Substitutions in an antibody Fv against phage tail protein E

The target is phage tail protein E from Moraxellaceae.

Target sequence: MTEQQQTENRDILQQDSQRIDLDSPLMMGDLKIESLEIRKPNVAALQGIKLSDLAQGDTLAICTVLPRVCTPSLTKAQIAQLDPADLAQIGGVFVLFLQPKSVRAEMLRQL

Starting Fv, numbered sequentially along each chain: VH: QVQLVQSGAEVKKPGASVKVSCKAFGYTFTMYLIHWVRQAPGQGLEWVGWILRNSDLTNYAQKFQGRVTMTRDTSISTAYMELSRLRSDDTAVYYCARGIPFLRFINIWGQGTMVTVSS VL: DIQMTQSPSSVSASVGDRVTIACRASESVRSILNWYQQRPGKAPQLLIYAASRLWSGVPSRFSGSGSGTDFTLTINSLQPEDFATYYCQQGRTSPVTFGGGTKLEIK

Predicted starting complex, target first:
Amino acid sequence: MTEQQQTENRDILQQDSQRIDLDSPLMMGDLKIESLEIRKPNVAALQGIKLSDLAQGDTLAICTVLPRVCTPSLTKAQIAQLDPADLAQIGGVFVLFLQPKSVRAEMLRQL
Amino acid sequence: QVQLVQSGAEVKKPGASVKVSCKAFGYTFTMYLIHWVRQAPGQGLEWVGWILRNSDLTNYAQKFQGRVTMTRDTSISTAYMELSRLRSDDTAVYYCARGIPFLRFINIWGQGTMVTVSS
Amino acid sequence: DIQMTQSPSSVSASVGDRVTIACRASESVRSILNWYQQRPGKAPQLLIYAASRLWSGVPSRFSGSGSGTDFTLTINSLQPEDFATYYCQQGRTSPVTFGGGTKLEIK
Repeated sequence: MTEQQQTENRDILQQDSQRIDLDSPLMMGDLKIESLEIRKPNVAALQGIKLSDLAQGDTLAICTVLPRVCTPSLTKAQIAQLDPADLAQIGGVFVLFLQPKSVRAEMLRQL
Repeated sequence: QVQLVQSGAEVKKPGASVKVSCKAFGYTFTMYLIHWVRQAPGQGLEWVGWILRNSDLTNYAQKFQGRVTMTRDTSISTAYMELSRLRSDDTAVYYCARGIPFLRFINIWGQGTMVTVSS
Repeated sequence: DIQMTQSPSSVSASVGDRVTIACRASESVRSILNWYQQRPGKAPQLLIYAASRLWSGVPSRFSGSGSGTDFTLTINSLQPEDFATYYCQQGRTSPVTFGGGTKLEIK
């Protein structure tokens, strides 16, 4: 295994932003949205939800935080139409971002 | 050591059901999919479906709709696949395998469970 | 459903040879294409993800290329442990689908 490959594997779980390729693309007018970039939420982005709900993959918590940290920006209507498989992807990203540094280090060792 | 451990081999008659278990050990990330993939003797890999660890959310291949049920018991880190109305062409090794939903690959596989359906 | 077609279905080769395996998707999977190695009697193991990125611990003699619909796996300087069956798999959309496999046998 090369030093570059070890760095790439480490980067999967260490990034402060994650790209999601949508299973079911969204439409923004005539524009087809096929991927999302989700940033690590700060405290302001987490307001109005319980952290435990987001950490457990709660749908309402995910849909509440997503528009605050997602590029491109999504409307409530677009978020409500997300495919459940895409919701699972998004939830996994938020669960990752909520992990303490030590837990993320252990997850990297387990890849 | 991260691993998935499956229940032992099963021999069934046509028309019966089988339930295979898959227990996860040593894994700290709690938001994952358990995929089920089967392989008939001498044949390729065929995806059956997945279940999310954290909820009852499932996704089944159309071929198995109505015959497969995937369940979980999160308290013991175990996923199950039940396949009903078995027929001889369901004879296969059934693998469970773990994926992190947003990584789009499958990197940890169980050892496989042979299910033999014969009259 | 996205159908994955692998070719050849089998190949005979000698230690030290270069082997190329092709995988074609019925519609674009962008770069969400993975390769697995399966040794006889064993579970599959991830080799390459995202079309071209080597998984942890995979020797550098393995490489992947392609995007969209056409992908290749290349093994340079074949080793005895490389005699196995290789599968491509798209992760772009449900249902998850695999190629039919390519069995690599020693000549």

All structures and binding changes described here come from a predictive model, not from measurement.

Design 1. When VH N54L+L57V is introduced into the starting sequence, predicted binding declines. In CDR-H2, N54 grazes target Q56 and L57 rests against target P84, whereas neither replacement keeps a steady contact. Weaker engagement of this loop probably explains the decline, and the starting sequence remains the parent sequence.

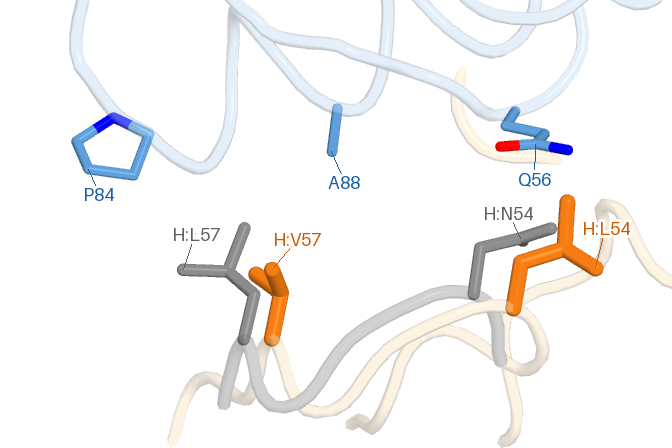
VH N54L+L57V is shown near target Q56, P84 and A88, with old side chains in gray, new ones in orange and target residues in blue. Dashes in these pictures mark polar contacts in a single prediction; the discussion ignores those that don't recur across predictions.

Design 2. In the presence of VL I32Y+W55R, modelled binding appears enhanced. Tyrosine in CDR-L1 keeps the isoleucine's contact with target D21 and adds a hydrogen bond, plausibly a better match for a carboxylate. Arginine in CDR-L2 lies against target L111 as tryptophan does. VH F105 and VL S56 also engage that leucine, while VH G26 and T28 lose hydrogen bonds to target Q110. Both substitutions enter the parent sequence, their separate contributions unresolved.

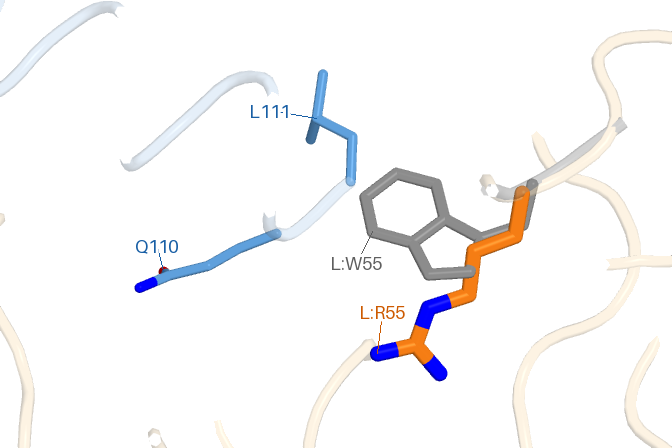
VL W55R is shown near target Q110 and L111, with the old binder overlaid on the new pose.

Design 3. Relative to the parent sequence, VH L52I+L103W is predicted to bind worse. Either residue at CDR-H2 position 52 only brushes target A88. In CDR-H3, tryptophan turns marginal contacts into packing against target I12 and L13, but VH F29 loses target V95, L96 and Q99. The local gain may be outweighed elsewhere, and neither substitution is kept.

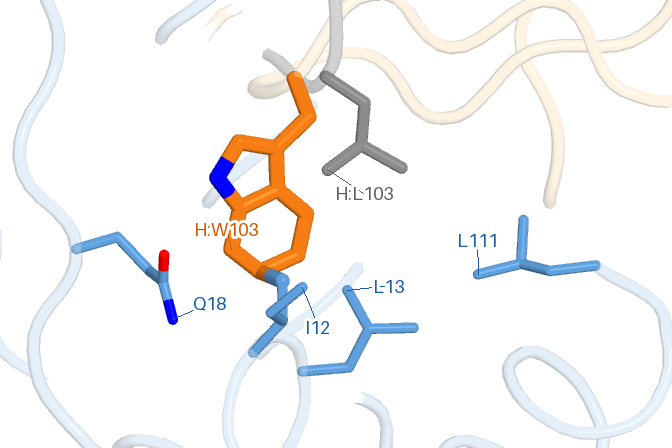
VH L103W is shown with target I12, L13, Q18 and L111.

Design 4. The binder with VH T28S+F102N is expected to underperform the parent sequence. F102 in CDR-H3 sits among target L13, Q89, G92, V93 and L96, a largely nonpolar patch. Asparagine retains only V93, and its new hydrogen bond to the target R19 backbone seems poor compensation. Serine in CDR-H1 gives up the faint contacts of T28. The pair is discarded.

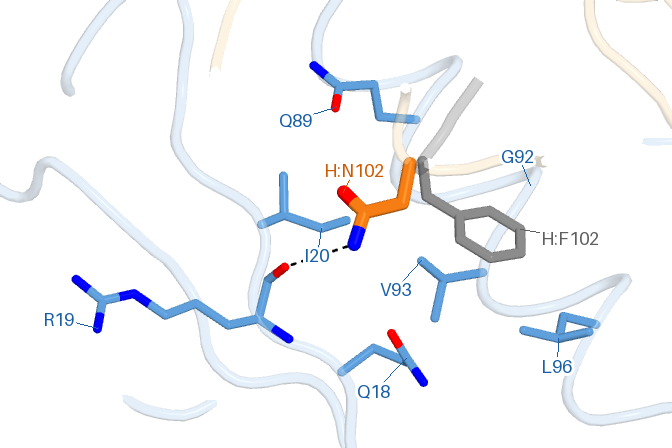
VH F102N is shown with target R19, Q89, G92, V93 and L96.

Design 5. The binder bearing VH R53A + VL V29I is predicted to hold the target better than the parent sequence. Neither position, in CDR-H2 and CDR-L1 respectively, makes steady target contact before or after, so any effect is presumably indirect. CDR-H1 contacts shift: M31 gains target Q99 and M107, Y32 gains target M107, and F29 releases target V95, L96 and Q99. Both substitutions carry forward.

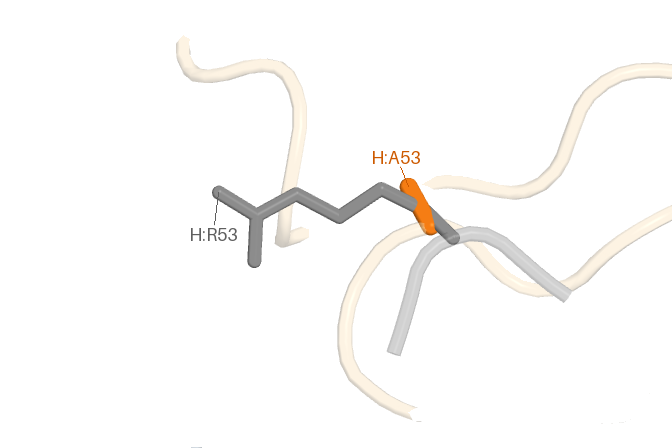
VH R53A is shown, with no target residue near enough to draw.

Design 6. When VH F102Y+F105W is introduced into the parent sequence, computed binding declines. Both CDR-H3 rings grow. Y102 hydrogen-bonds to target Q18 and reaches Q89 but leaves L13 and G92, while W105 adds target I12 to the existing L111 contact. VH V2, M31 and L57 each lose packing, suggesting that the added bulk unsettles the wider fit. Neither substitution is retained.

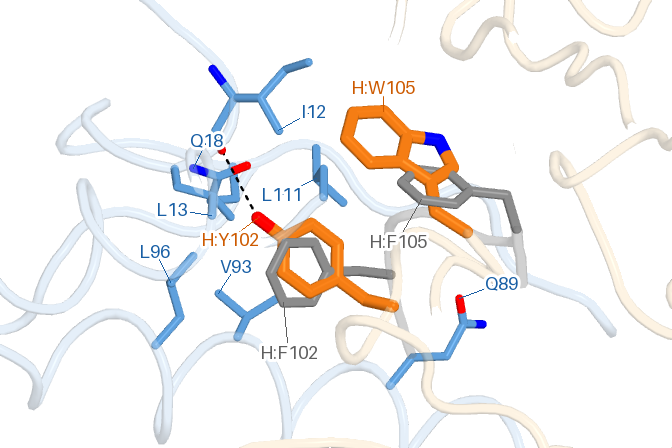
VH F102Y+F105W is shown with target I12, L13, Q18, V93, L96 and L111.

Design 7. In the presence of VH T28I + VL P95R, binding appears enhanced in the model. Isoleucine in CDR-H1 just reaches target V103, where threonine has no steady partner. CDR-L3 position 95 stays out of regular contact, and VL R30 loses packing against target D21. These contacts do not explain the gain. The pair joins the parent sequence.

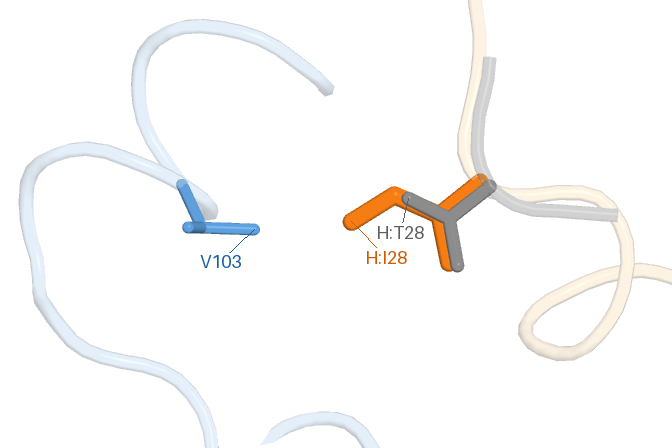
VH T28I is shown beside target V103.

Design 8. Relative to the parent sequence, VH N107K + VL S94Y is predicted to bind far worse. Lysine in CDR-H3 keeps contact with target L111 and adds a hydrogen bond to its backbone. Tyrosine in CDR-L3 reaches target A85 and Q89 but forfeits the serine's side-chain hydrogen bond to target D23. VH R104 also loses its salt bridge to that aspartate, so disruption there may contribute. The pair is dropped.

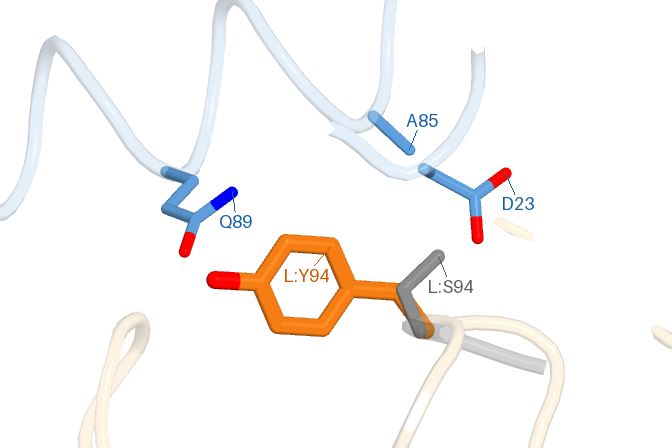
VL S94Y is shown with target D23, A85 and Q89.

Design 9. The binder with VH F102I + VL R55L is expected to fall far short of the parent sequence. Isoleucine preserves the phenylalanine's contacts except target G92. Leucine still touches target L111 but cannot supply the arginine's hydrogen bond to its backbone. Hydrophobic character alone appears insufficient at one or both positions, and the parent sequence stands.

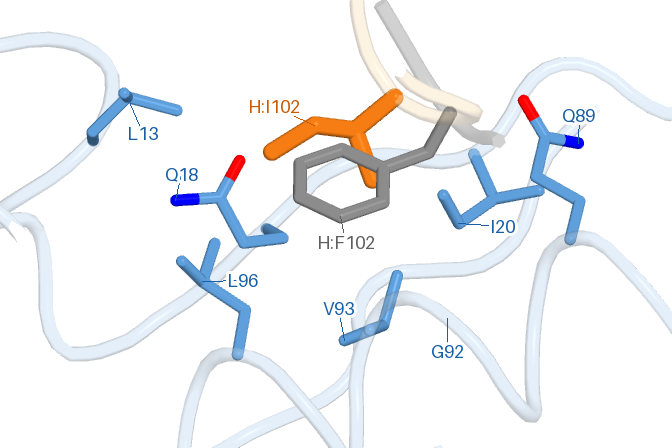
VH F102I is shown with target L13, Q18, G92, V93 and L96.

Design 10. The binder bearing VH N54S + VL R55W is predicted to hold the target less well than the parent sequence. VH N54 hydrogen-bonds to the target A55 backbone and lies against Q56, whereas the shorter serine only skims Q56. The restored tryptophan contacts target L111 without bonding to its backbone. Either lost hydrogen bond could account for the decline, and neither substitution is kept.

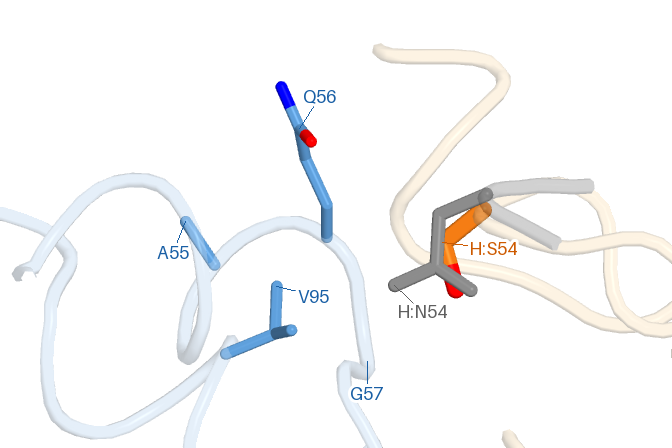
VH N54S is shown with target A55, Q56, G57 and V95.

Design 11. When VL Y32K+S56K is introduced into the parent sequence, predicted binding holds roughly steady. Lysine at position 32 trades the tyrosine's hydrogen bond and packing with target D21 for a salt bridge, possibly an even exchange. CDR-L2 position 56 has no lasting contact in either form. Further salt bridges to target E34 and D86 bring no evident net benefit, and the parent sequence is unchanged.

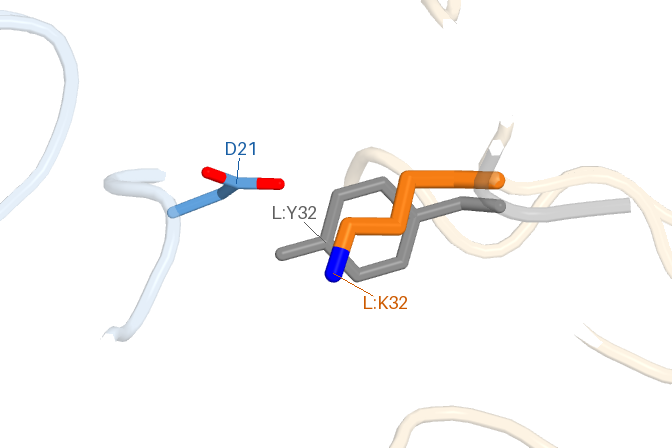
VL Y32K is shown beside target D21.

Design 12. In the presence of VH S55T, modelled binding appears enhanced. Serine in CDR-H2 only grazes target Q56, whereas threonine settles against target G57. Its extra methyl group plausibly fills space beside a residue with no side chain. Made alone, this substitution can be credited with the gain, and it carries forward.

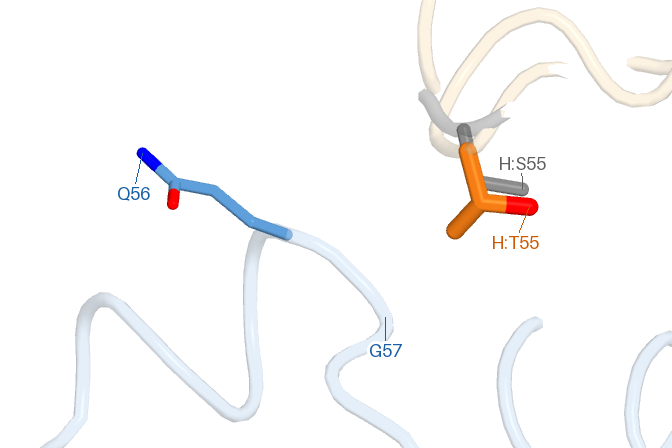
VH S55T is shown with target Q56 and G57.

Design 13. Relative to the parent sequence, VH F102S + VL R55S is computed to bind far worse. VH S102 makes only glancing contacts in the patch that phenylalanine fills. VL S55 keeps a hydrogen bond to the target L111 backbone but lacks the arginine's packing. Both serines probably leave nonpolar surface uncovered, and the pair is discarded.

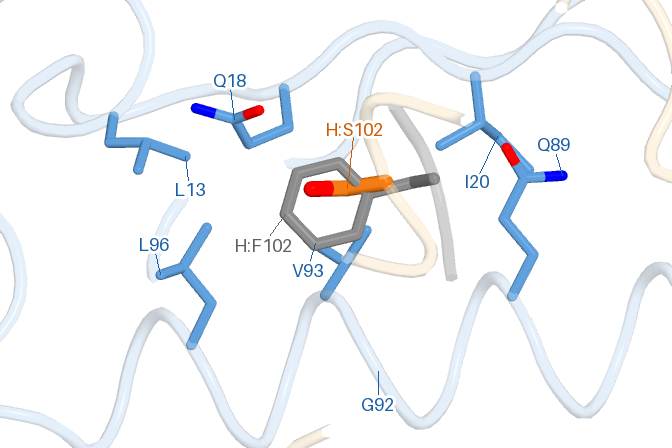
VH F102S is shown with target L13, Q18, G92, V93 and L96.

Design 14. The binder with VH P101A+F102N is predicted to underperform the parent sequence by a wide margin. Alanine in CDR-H3 contacts target Q89 in place of the proline's partner, G92. Asparagine hydrogen-bonds to target Q18 and retains V93 but loses L13, G92 and L96. Lost packing, perhaps with a more flexible loop, is the likely cause. Neither substitution is retained.

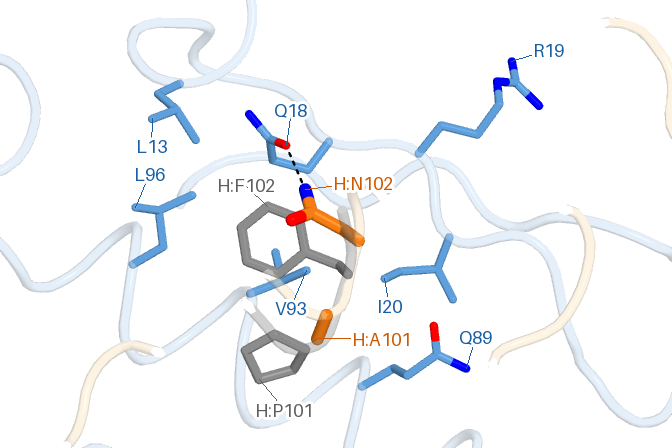
VH P101A+F102N is shown with target L13, Q18, Q89, V93 and L96.

Design 15. The binder bearing VL S31A+S94R is expected to hold the target far less well than the parent sequence. CDR-L1 position 31 makes no steady contact either way. R94 replaces the serine's side-chain hydrogen bond to target D23 with salt bridges to target D23 and D83, while VH R104 loses its own bridge to D23. The arginines may compete for that carboxylate. The pair is dropped.

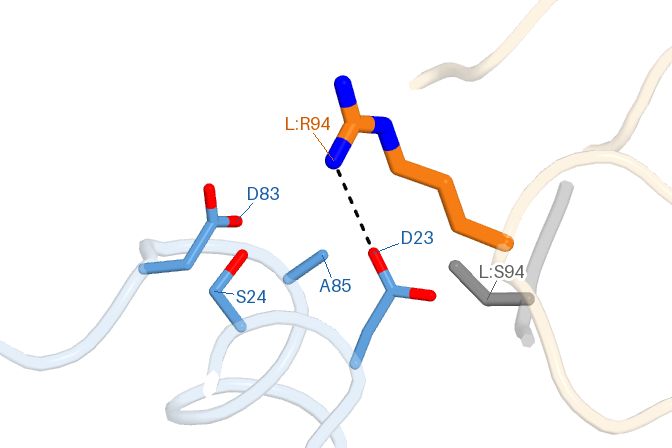
VL S94R is shown with target D23, S24, D83 and A85.

Design 16. When VH L57K is introduced into the parent sequence, predicted binding declines sharply. Leucine in CDR-H2 lies against target P84, whereas lysine contacts target A88 instead. A flexible, charged side chain seems a poor replacement for nonpolar packing against the proline ring. The substitution is not kept.

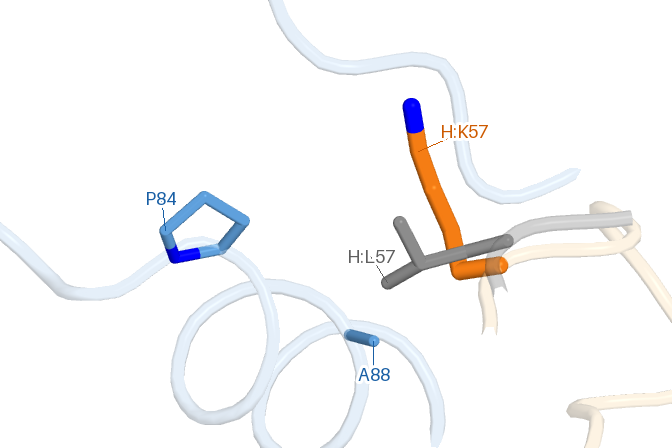
VH L57K is shown with target P84 and A88.

The best sequence overall is design 12, which carries VH T28I+R53A+S55T and VL V29I+I32Y+W55R+P95R. It is predicted to bind far better than the starting Fv, with a confidently modelled interface.

Final Fv: VH: QVQLVQSGAEVKKPGASVKVSCKAFGYIFTMYLIHWVRQAPGQGLEWVGWILANTDLTNYAQKFQGRVTMTRDTSISTAYMELSRLRSDDTAVYYCARGIPFLRFINIWGQGTMVTVSS VL: DIQMTQSPSSVSASVGDRVTIACRASESIRSYLNWYQQRPGKAPQLLIYAASRLRSGVPSRFSGSGSGTDFTLTINSLQPEDFATYYCQQGRTSRVTFGGGTKLEIK

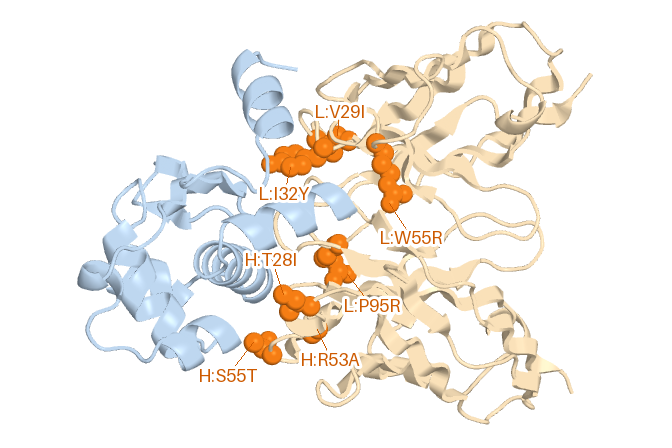
The whole final complex is shown with the target in pale blue, the binder in pale orange and side chains that differ from the start as orange spheres.

Against this target, the predictions favor phenylalanine at VH 102, filling the patch formed by target L13, Q18, G92, V93 and L96. Every design that replaces it fares worse, although each also carries a second substitution. The cleanest evidence concerns CDR-H2, where single substitutions support threonine at VH 55 against target G57 and leucine at VH 57 against target P84.

Paired substitutions suggest the preferred polar contacts. These are asparagine at VH 54 for the target A55 backbone, a donor such as tyrosine or lysine at VL 32 for target D21, and arginine at VL 55 to both cover and hydrogen-bond target L111. A small serine at VL 94 appears to let VH R104 share target D23.

The predictions disfavor lysine at VH 57, large residues at VL 94, and added ring bulk across VH 102 to 105. New hydrogen bonds or salt bridges seldom appear to help when they come at the expense of the favored contacts.